Interviewer: The target is ubiquitin-related modifier 1 homolog from Parachela: MPPRDIRVEFAGGVELLFDNQKQLDIPISKFHDPSHPAKENLTYTVRDLLQLLKDRYLKQRLELFLQGDNVKPGILVVINDCDWELMGGPDYELEPGDRVVFISTLHGG

The starting minibinder is: MRRRKRLTLRNLATFIRRILRALGLGPELAAFERLMREPGVTAENVYRFFREVVPKLRQDPDMHDAVDKLERIIETAYRRAERDAR

A model of the two together, with the target as the first chain:
């Protein structure tokens, strides 16, 4: 069976930052950095996902999605139907088929 | 990590508290904190409180999709907590 993607979903205006896409399916292979093959990771975290979204998918207005290396205050992060803080937050290790949802609760997206 | 962490009453309540705070619903947050201080509070009490807040969340039409997702997430978490409490 092929590996399952990471499902990323956006709502509450976050999708505006990603070309109005409400859902991305991200294969684990997208996390590999071919310029640093010695850094092949056995696992990737939500922190790695935030960097990937910033570097490869975000279309505009970085300051509305991230504050430093963390999500902007007012954005809820839900991993497999659980608040990410219960899952280790940015240090949660992604598994194939995981669902990560970003929901903005602020106007101005 | 292969196993999902189970959602407990405390964890459900923490998530609802975060939602209310993020949306600036101060009076509702205060009412929720009063509910959580009562002895014998149950997951059903917490879920019912959230369901009564939903119409206020929908006052912002730009939030309809977000509220739909939150409602589904909270309902799923409630059903898991109710099943685990048996």
């Amino acid at each position: 069976m092929p590996p399952r993607d990471i499902r990323v979903e956006f709502a509450g205006g976050v999708e505006l930052l990603f070309d109005n896409q409400k859902q991305l399916d991200i294969p684990i292979s997208k996390f590999h950095d071919p310029s640093h093959p010695a850094k092949e990771n056995l696992t990737y975290t939500v922190r790695d996902l935030l960097q990937l979204l910033k570097d490869r998918y975000l279309k505009q207005r970085l300051e509305l999605f991230l504050q430093g290396d963390n999500v902007k205050p007012g954005i809820l992060v839900v991993i497999n139907d659980c608040d990410w803080e219960l899952m280790g937050g940015p240090d949660y290790e992604l598994e194939p088929g995981d669902r990560v949802v970003f929901i903005s609760t602020l106007h101005g997206g | 990590m292969r196993r999902r962490k189970r959602l407990t009453l405390r964890n459900l309540a923490t998530f609802i508290r975060r939602i209310l705070r993020a949306l600036g619903l101060g009076p509702e947050l205060a009412a929720f904190e009063r509910l959580m201080r009562e002895p014998g509070v149950t997951a059903e009490n917490v879920y019912r409180f959230f369901r009564e807040v939903v119409p206020k969340l929908r006052q912002d039409p730009d939030m309809h999709d977000a509220v739909d997702k939150l409602e589904r997430i909270i309902e799923t978490a409630y059903r898991r907590a109710e099943r685990d409490a048996r």

Designer: All structures and binding effects here are computed, and none of these binders has been made or tested.

Interviewer: Does A22R with L70K improve binding to the target?

Designer: No, it makes predicted binding far worse. In the starting template, A22 on helix 1 lies against target T105 and hydrogen-bonds to it through the backbone, while L70 on helix 4 rests on target I103. The variant has no reliable placement. Long, charged side chains probably suit these close contacts poorly, though either mutation could be responsible.

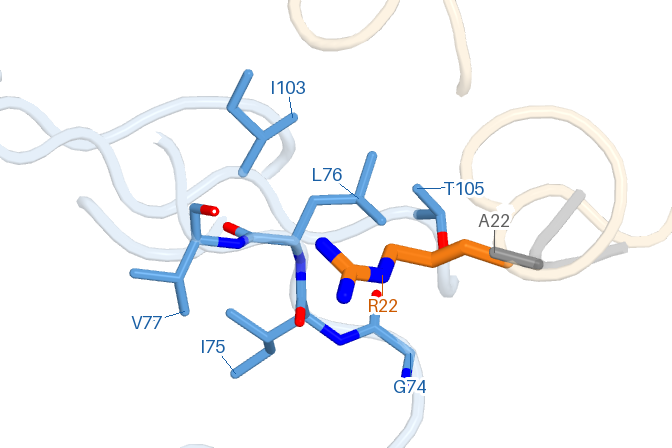
A22R laid onto the template's pose near target L76, I103 and T105, with the old side chain gray, the new one orange and target residues blue. Throughout, dashed lines are the polar contacts of just the one model drawn; the description keeps to bonds found in a majority of the models.

Interviewer: I'm worried I19K with I73Y might wreck binding. Should I be?

Designer: Yes, binding is predicted to worsen sharply. I19 on helix 1 grazes target L76, and I73 on helix 4 sits against target V78 and D81. With both replaced, the binder finds no convincing pose. A charge beside leucine or a bulky ring beside valine could each disturb the fit.

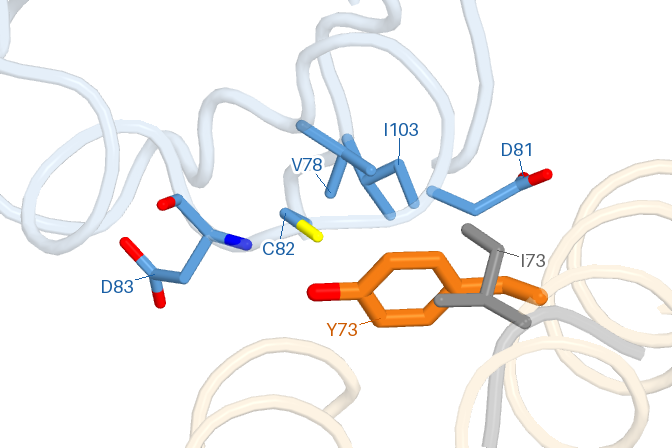
I73Y near target V78, D81 and I103.

Interviewer: Judge the R18V and M63H variant: does binding drop?

Designer: Yes, it drops in the prediction, and the pose becomes uncertain. R18 on helix 1 covers target L76 and forms salt bridges with target D83 and E85, which valine cannot do. That is a plausible cost, but M63 on helix 4, which touches target T105, changes too.

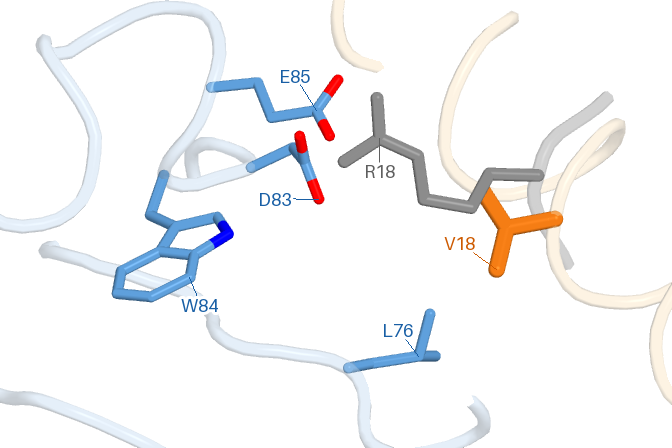
R18V near target L76, D83 and E85.

Interviewer: Does R2Q improve binding?

Designer: No, it's predicted to be roughly neutral, so the template stays. Neither side chain at this spot near the start of helix 1 holds a lasting contact with the target. Elsewhere, binder N11 gains a hydrogen bond to target D81's backbone and binder L23 leaves target T105, with little net effect.

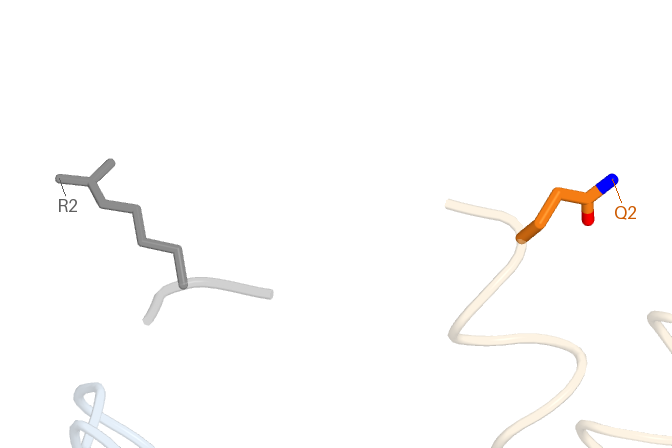
R2Q with the old binder laid onto the new pose and no target residue close enough to draw.

Interviewer: Should I worry about F15Y with I73V?

Designer: No, the pair seems to leave predicted binding alone, and isn't kept. F15 on helix 1 touches target V78 and D83, while tyrosine retains only D83. The smaller V73 still reaches target V78 and D81. The pose shifts, and binder D65 loses its salt bridge to target K22, but these conservative swaps appear tolerable.

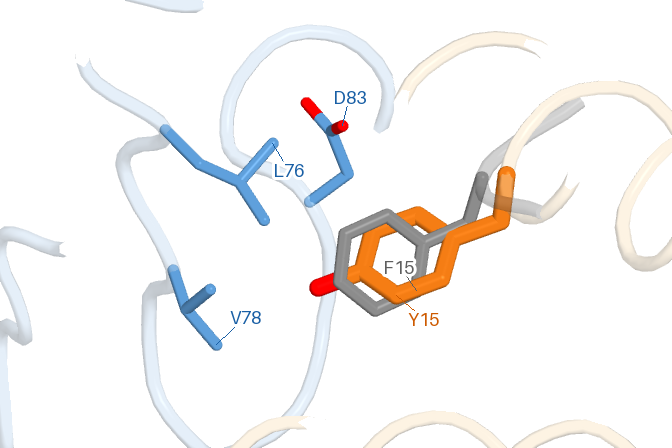
F15Y near target L76, V78 and D83.

Interviewer: Judge L23F with H64N: does binding drop?

Designer: No, predicted binding climbs, and this becomes the template. Position 23 on helix 1 still leans on target T105, and neighboring binder A22 now meets target L76. Position 64 on helix 4 makes no stable target contact either way. The aromatic ring may seat helix 1 better, but the two mutations aren't separated.

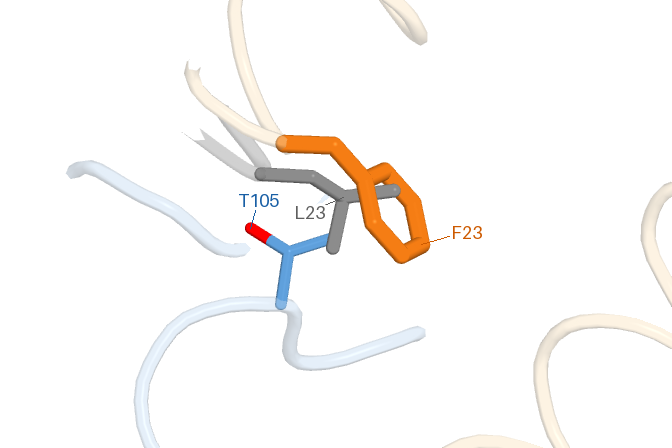
L23F beside target T105.

Interviewer: Does T14V help?

Designer: No, the modelled effect is roughly neutral. T14 on helix 1 only brushes target D83 and L86. Valine, with a methyl in place of the hydroxyl, contacts both more fully, but that brings no clear advantage, so threonine stays.

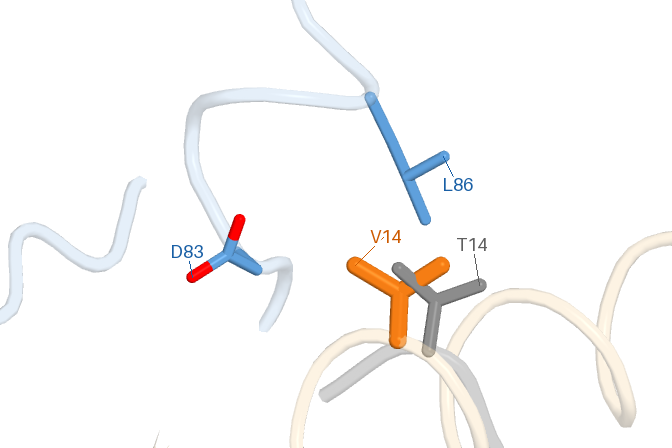
T14V beside target D83 and L86.

Interviewer: I'm worried about F15Y with L70Y. Should I be?

Designer: Yes, predicted binding falls steeply, leaving no dependable pose. In the template, F15 meets target V78 and D83, and L70 nestles against target L76 and I103. Since F15Y was tolerated in another pairing, I suspect the large, polar-tipped ring at 70 crowds that hydrophobic patch.

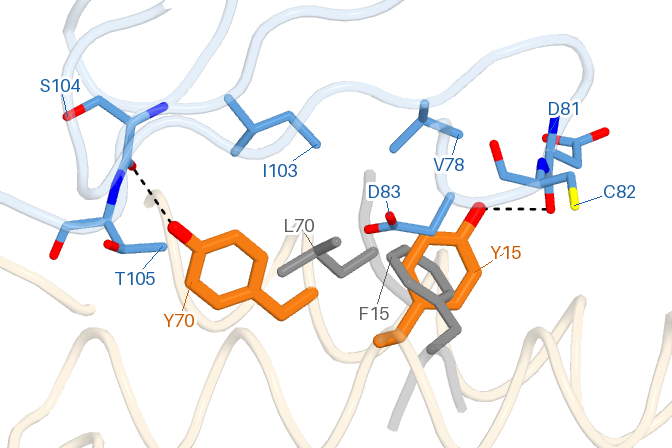
F15Y and L70Y near target V78, D83 and I103.

Interviewer: Judge T14Y with D65E: does binding drop?

Designer: No, it's expected to hold steady, and the template is unchanged. Tyrosine spreads over target D83, E85 and L86 and hydrogen-bonds to E85, while binder R18 loses its close contact with E85. On helix 4, E65 preserves the salt bridge to target K22. The gain and loss may simply cancel.

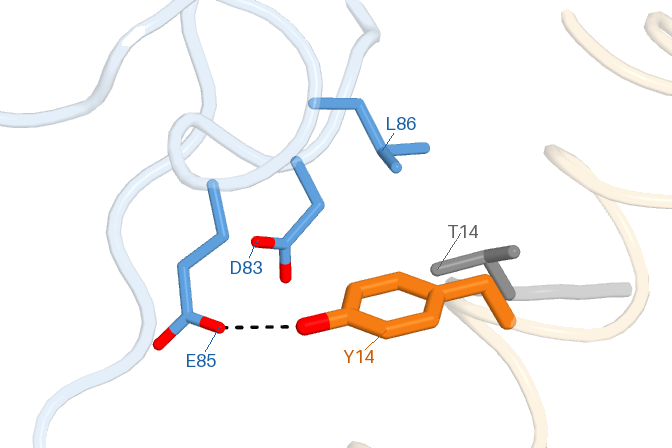
T14Y beside target D83, E85 and L86.

Interviewer: Does D62R with A66G improve binding?

Designer: No, it's computed to be about even, so neither is kept. Both sit on helix 4. D62 skims target G108, whereas arginine reaches target H107. Removing A66's methyl reduces its contact with target A11 to a light touch, so this may be another trade.

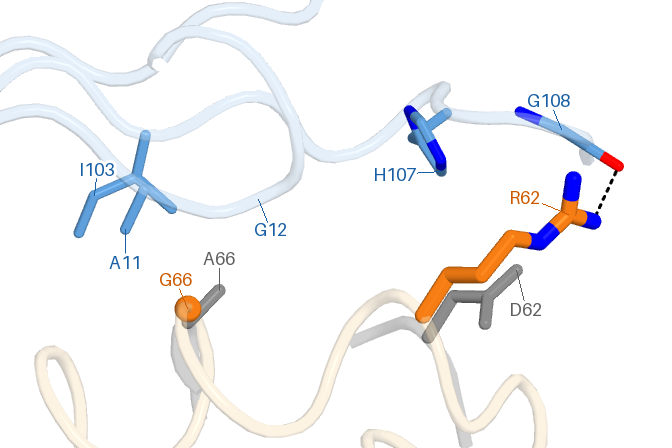
D62R and A66G near target A11, G12, H107 and G108.

Interviewer: Might M63N wreck binding?

Designer: No, it should enhance it, according to the prediction, and it joins the template. Methionine lies against target G12 and T105, while asparagine only grazes target H107. However, binder D65 gains a hydrogen bond to target G12's backbone, and binder R10 and N11 pick up target L86 and C82 respectively. Although binder A66 leaves target A11, the shorter side chain may let both helices settle better.

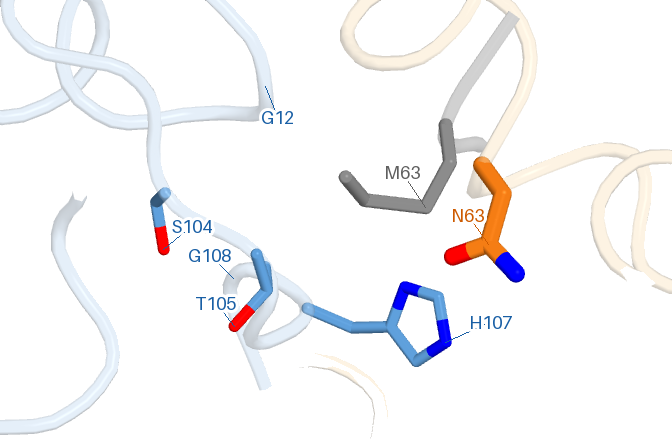
M63N near target G12, T105 and H107.

Interviewer: Judge L70Q with R80A: does binding drop?

Designer: Yes, predicted binding drops heavily, with no trustworthy pose. Glutamine puts a polar group where leucine meets target L76 and I103. Alanine removes a salt bridge from R80 on helix 4 to target D81. Either loss could matter.

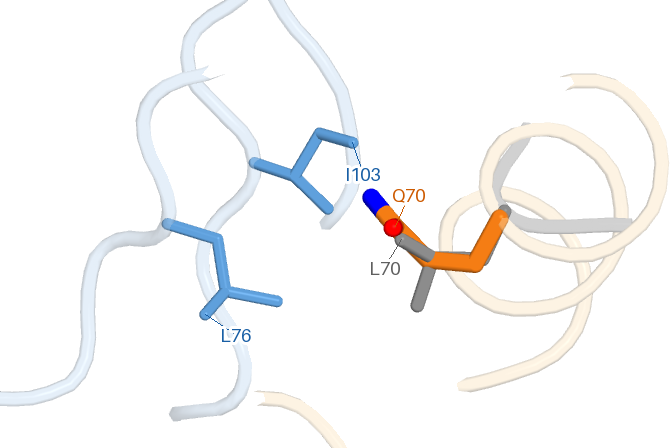
L70Q laid onto the template's pose beside target L76 and I103.

Interviewer: Does D62L improve binding?

Designer: No, it makes predicted binding worse. Both aspartate and leucine touch target H107, so the local contact doesn't explain it. The losses lie elsewhere: binder T14, A22 and K69 ease away from target L86, T105 and V101 respectively.

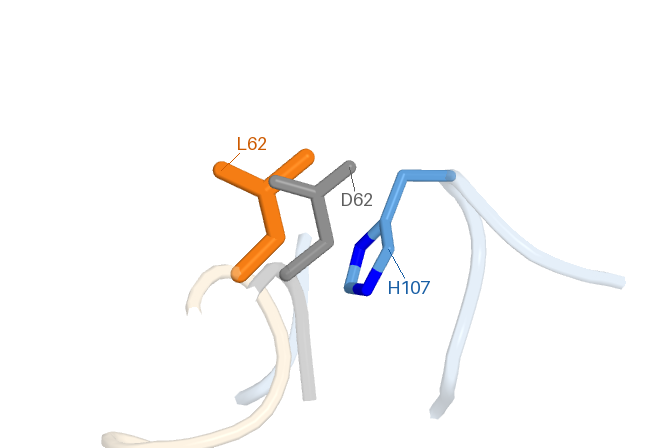
D62L beside target H107.

Interviewer: I'm worried about F23M. Should I be?

Designer: Yes, binding is predicted to worsen greatly. Methionine still touches target T105, but binder A22 loses both its contact with target L76 and its backbone hydrogen bond to T105. The rigid ring probably positions this end of helix 1 better than a flexible chain does.

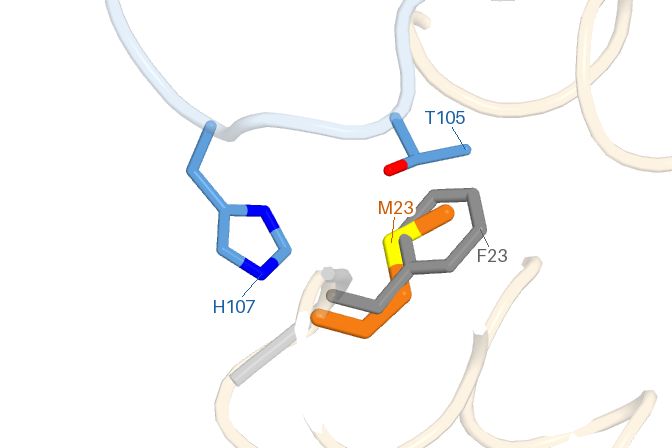
F23M near target T105 and H107.

Interviewer: Judge R10D with D65N: does binding drop?

Designer: Yes, modelled binding drops. On helix 1, aspartate scarcely reaches target L86, where arginine rested. N65 keeps the hydrogen bond to target G12, touches target A11 and avoids the like charge of target E15, but gives up the salt bridge to target K22. Both mutations sacrifice something, so the cause is unresolved.

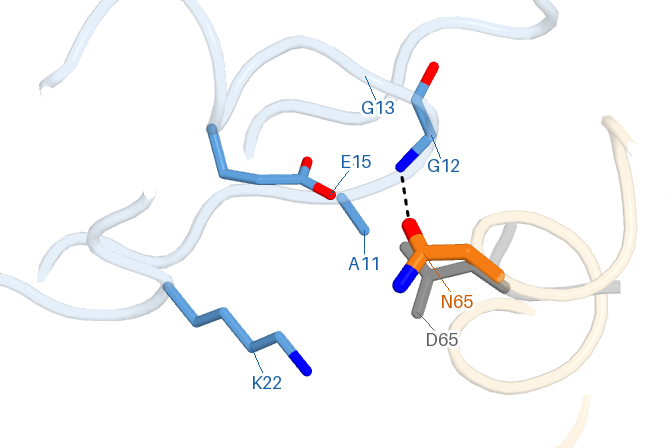
D65N near target A11, G12, E15 and K22.

Interviewer: Does A22G with T76R improve binding?

Designer: Yes, predicted binding improves, and both are kept. Glycine gives up alanine's packing against target L76 and T105 but retains the backbone hydrogen bond to T105. On helix 4, arginine keeps threonine's contact with target D81 and adds a salt bridge, despite the like charge of target R99 nearby. That bridge is a plausible benefit, though neither mutation appears alone.

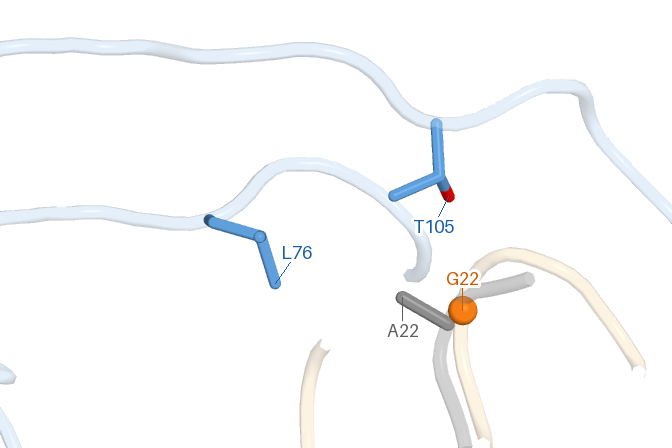
A22G beside target L76 and T105.

Interviewer: Which design comes out best overall?

Designer: That one, carrying A22G, L23F, M63N, H64N and T76R. It has a confidently modelled interface and far better predicted binding than the start: MRRRKRLTLRNLATFIRRILRGFGLGPELAAFERLMREPGVTAENVYRFFREVVPKLRQDPDNNDAVDKLERIIERAYRRAERDAR

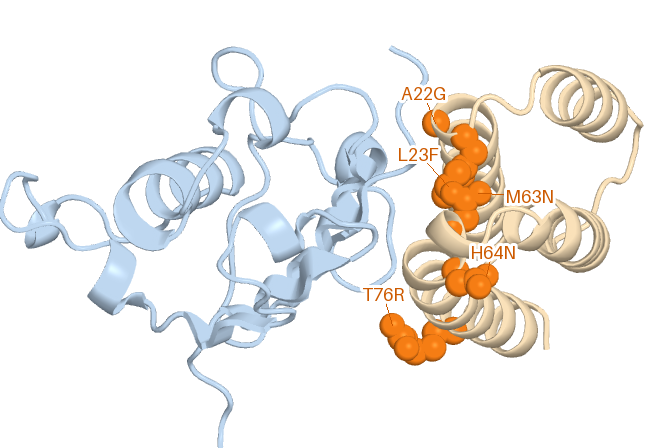
The final complex, with the target pale blue, the binder pale orange and side chains that differ from the start as orange spheres.

Interviewer: What does this target want from a binder?

Designer: The predictions favor a hydrophobic center, with binder F15, L70 and I73 covering target L76, V78 and I103. Around it they favor complementary charges: binder R18, K69 and R76 pair with target D83, E9 and D81 respectively, and binder D65 with target K22. Binder N11 adds backbone hydrogen bonds at target D81 and D83, and binder R10 rests on target L86.

Near target T105, they favor a small residue at binder position 22 that keeps the backbone hydrogen bond, phenylalanine at 23, and asparagine over methionine at 63. Binder positions 2 and 14 look forgiving, but methionine at 23 and leucine at 62 are best avoided. The predictions also argue against charged, polar or bulky replacements in the center, especially at 70, and against removing salt bridges, though that evidence comes from paired mutations.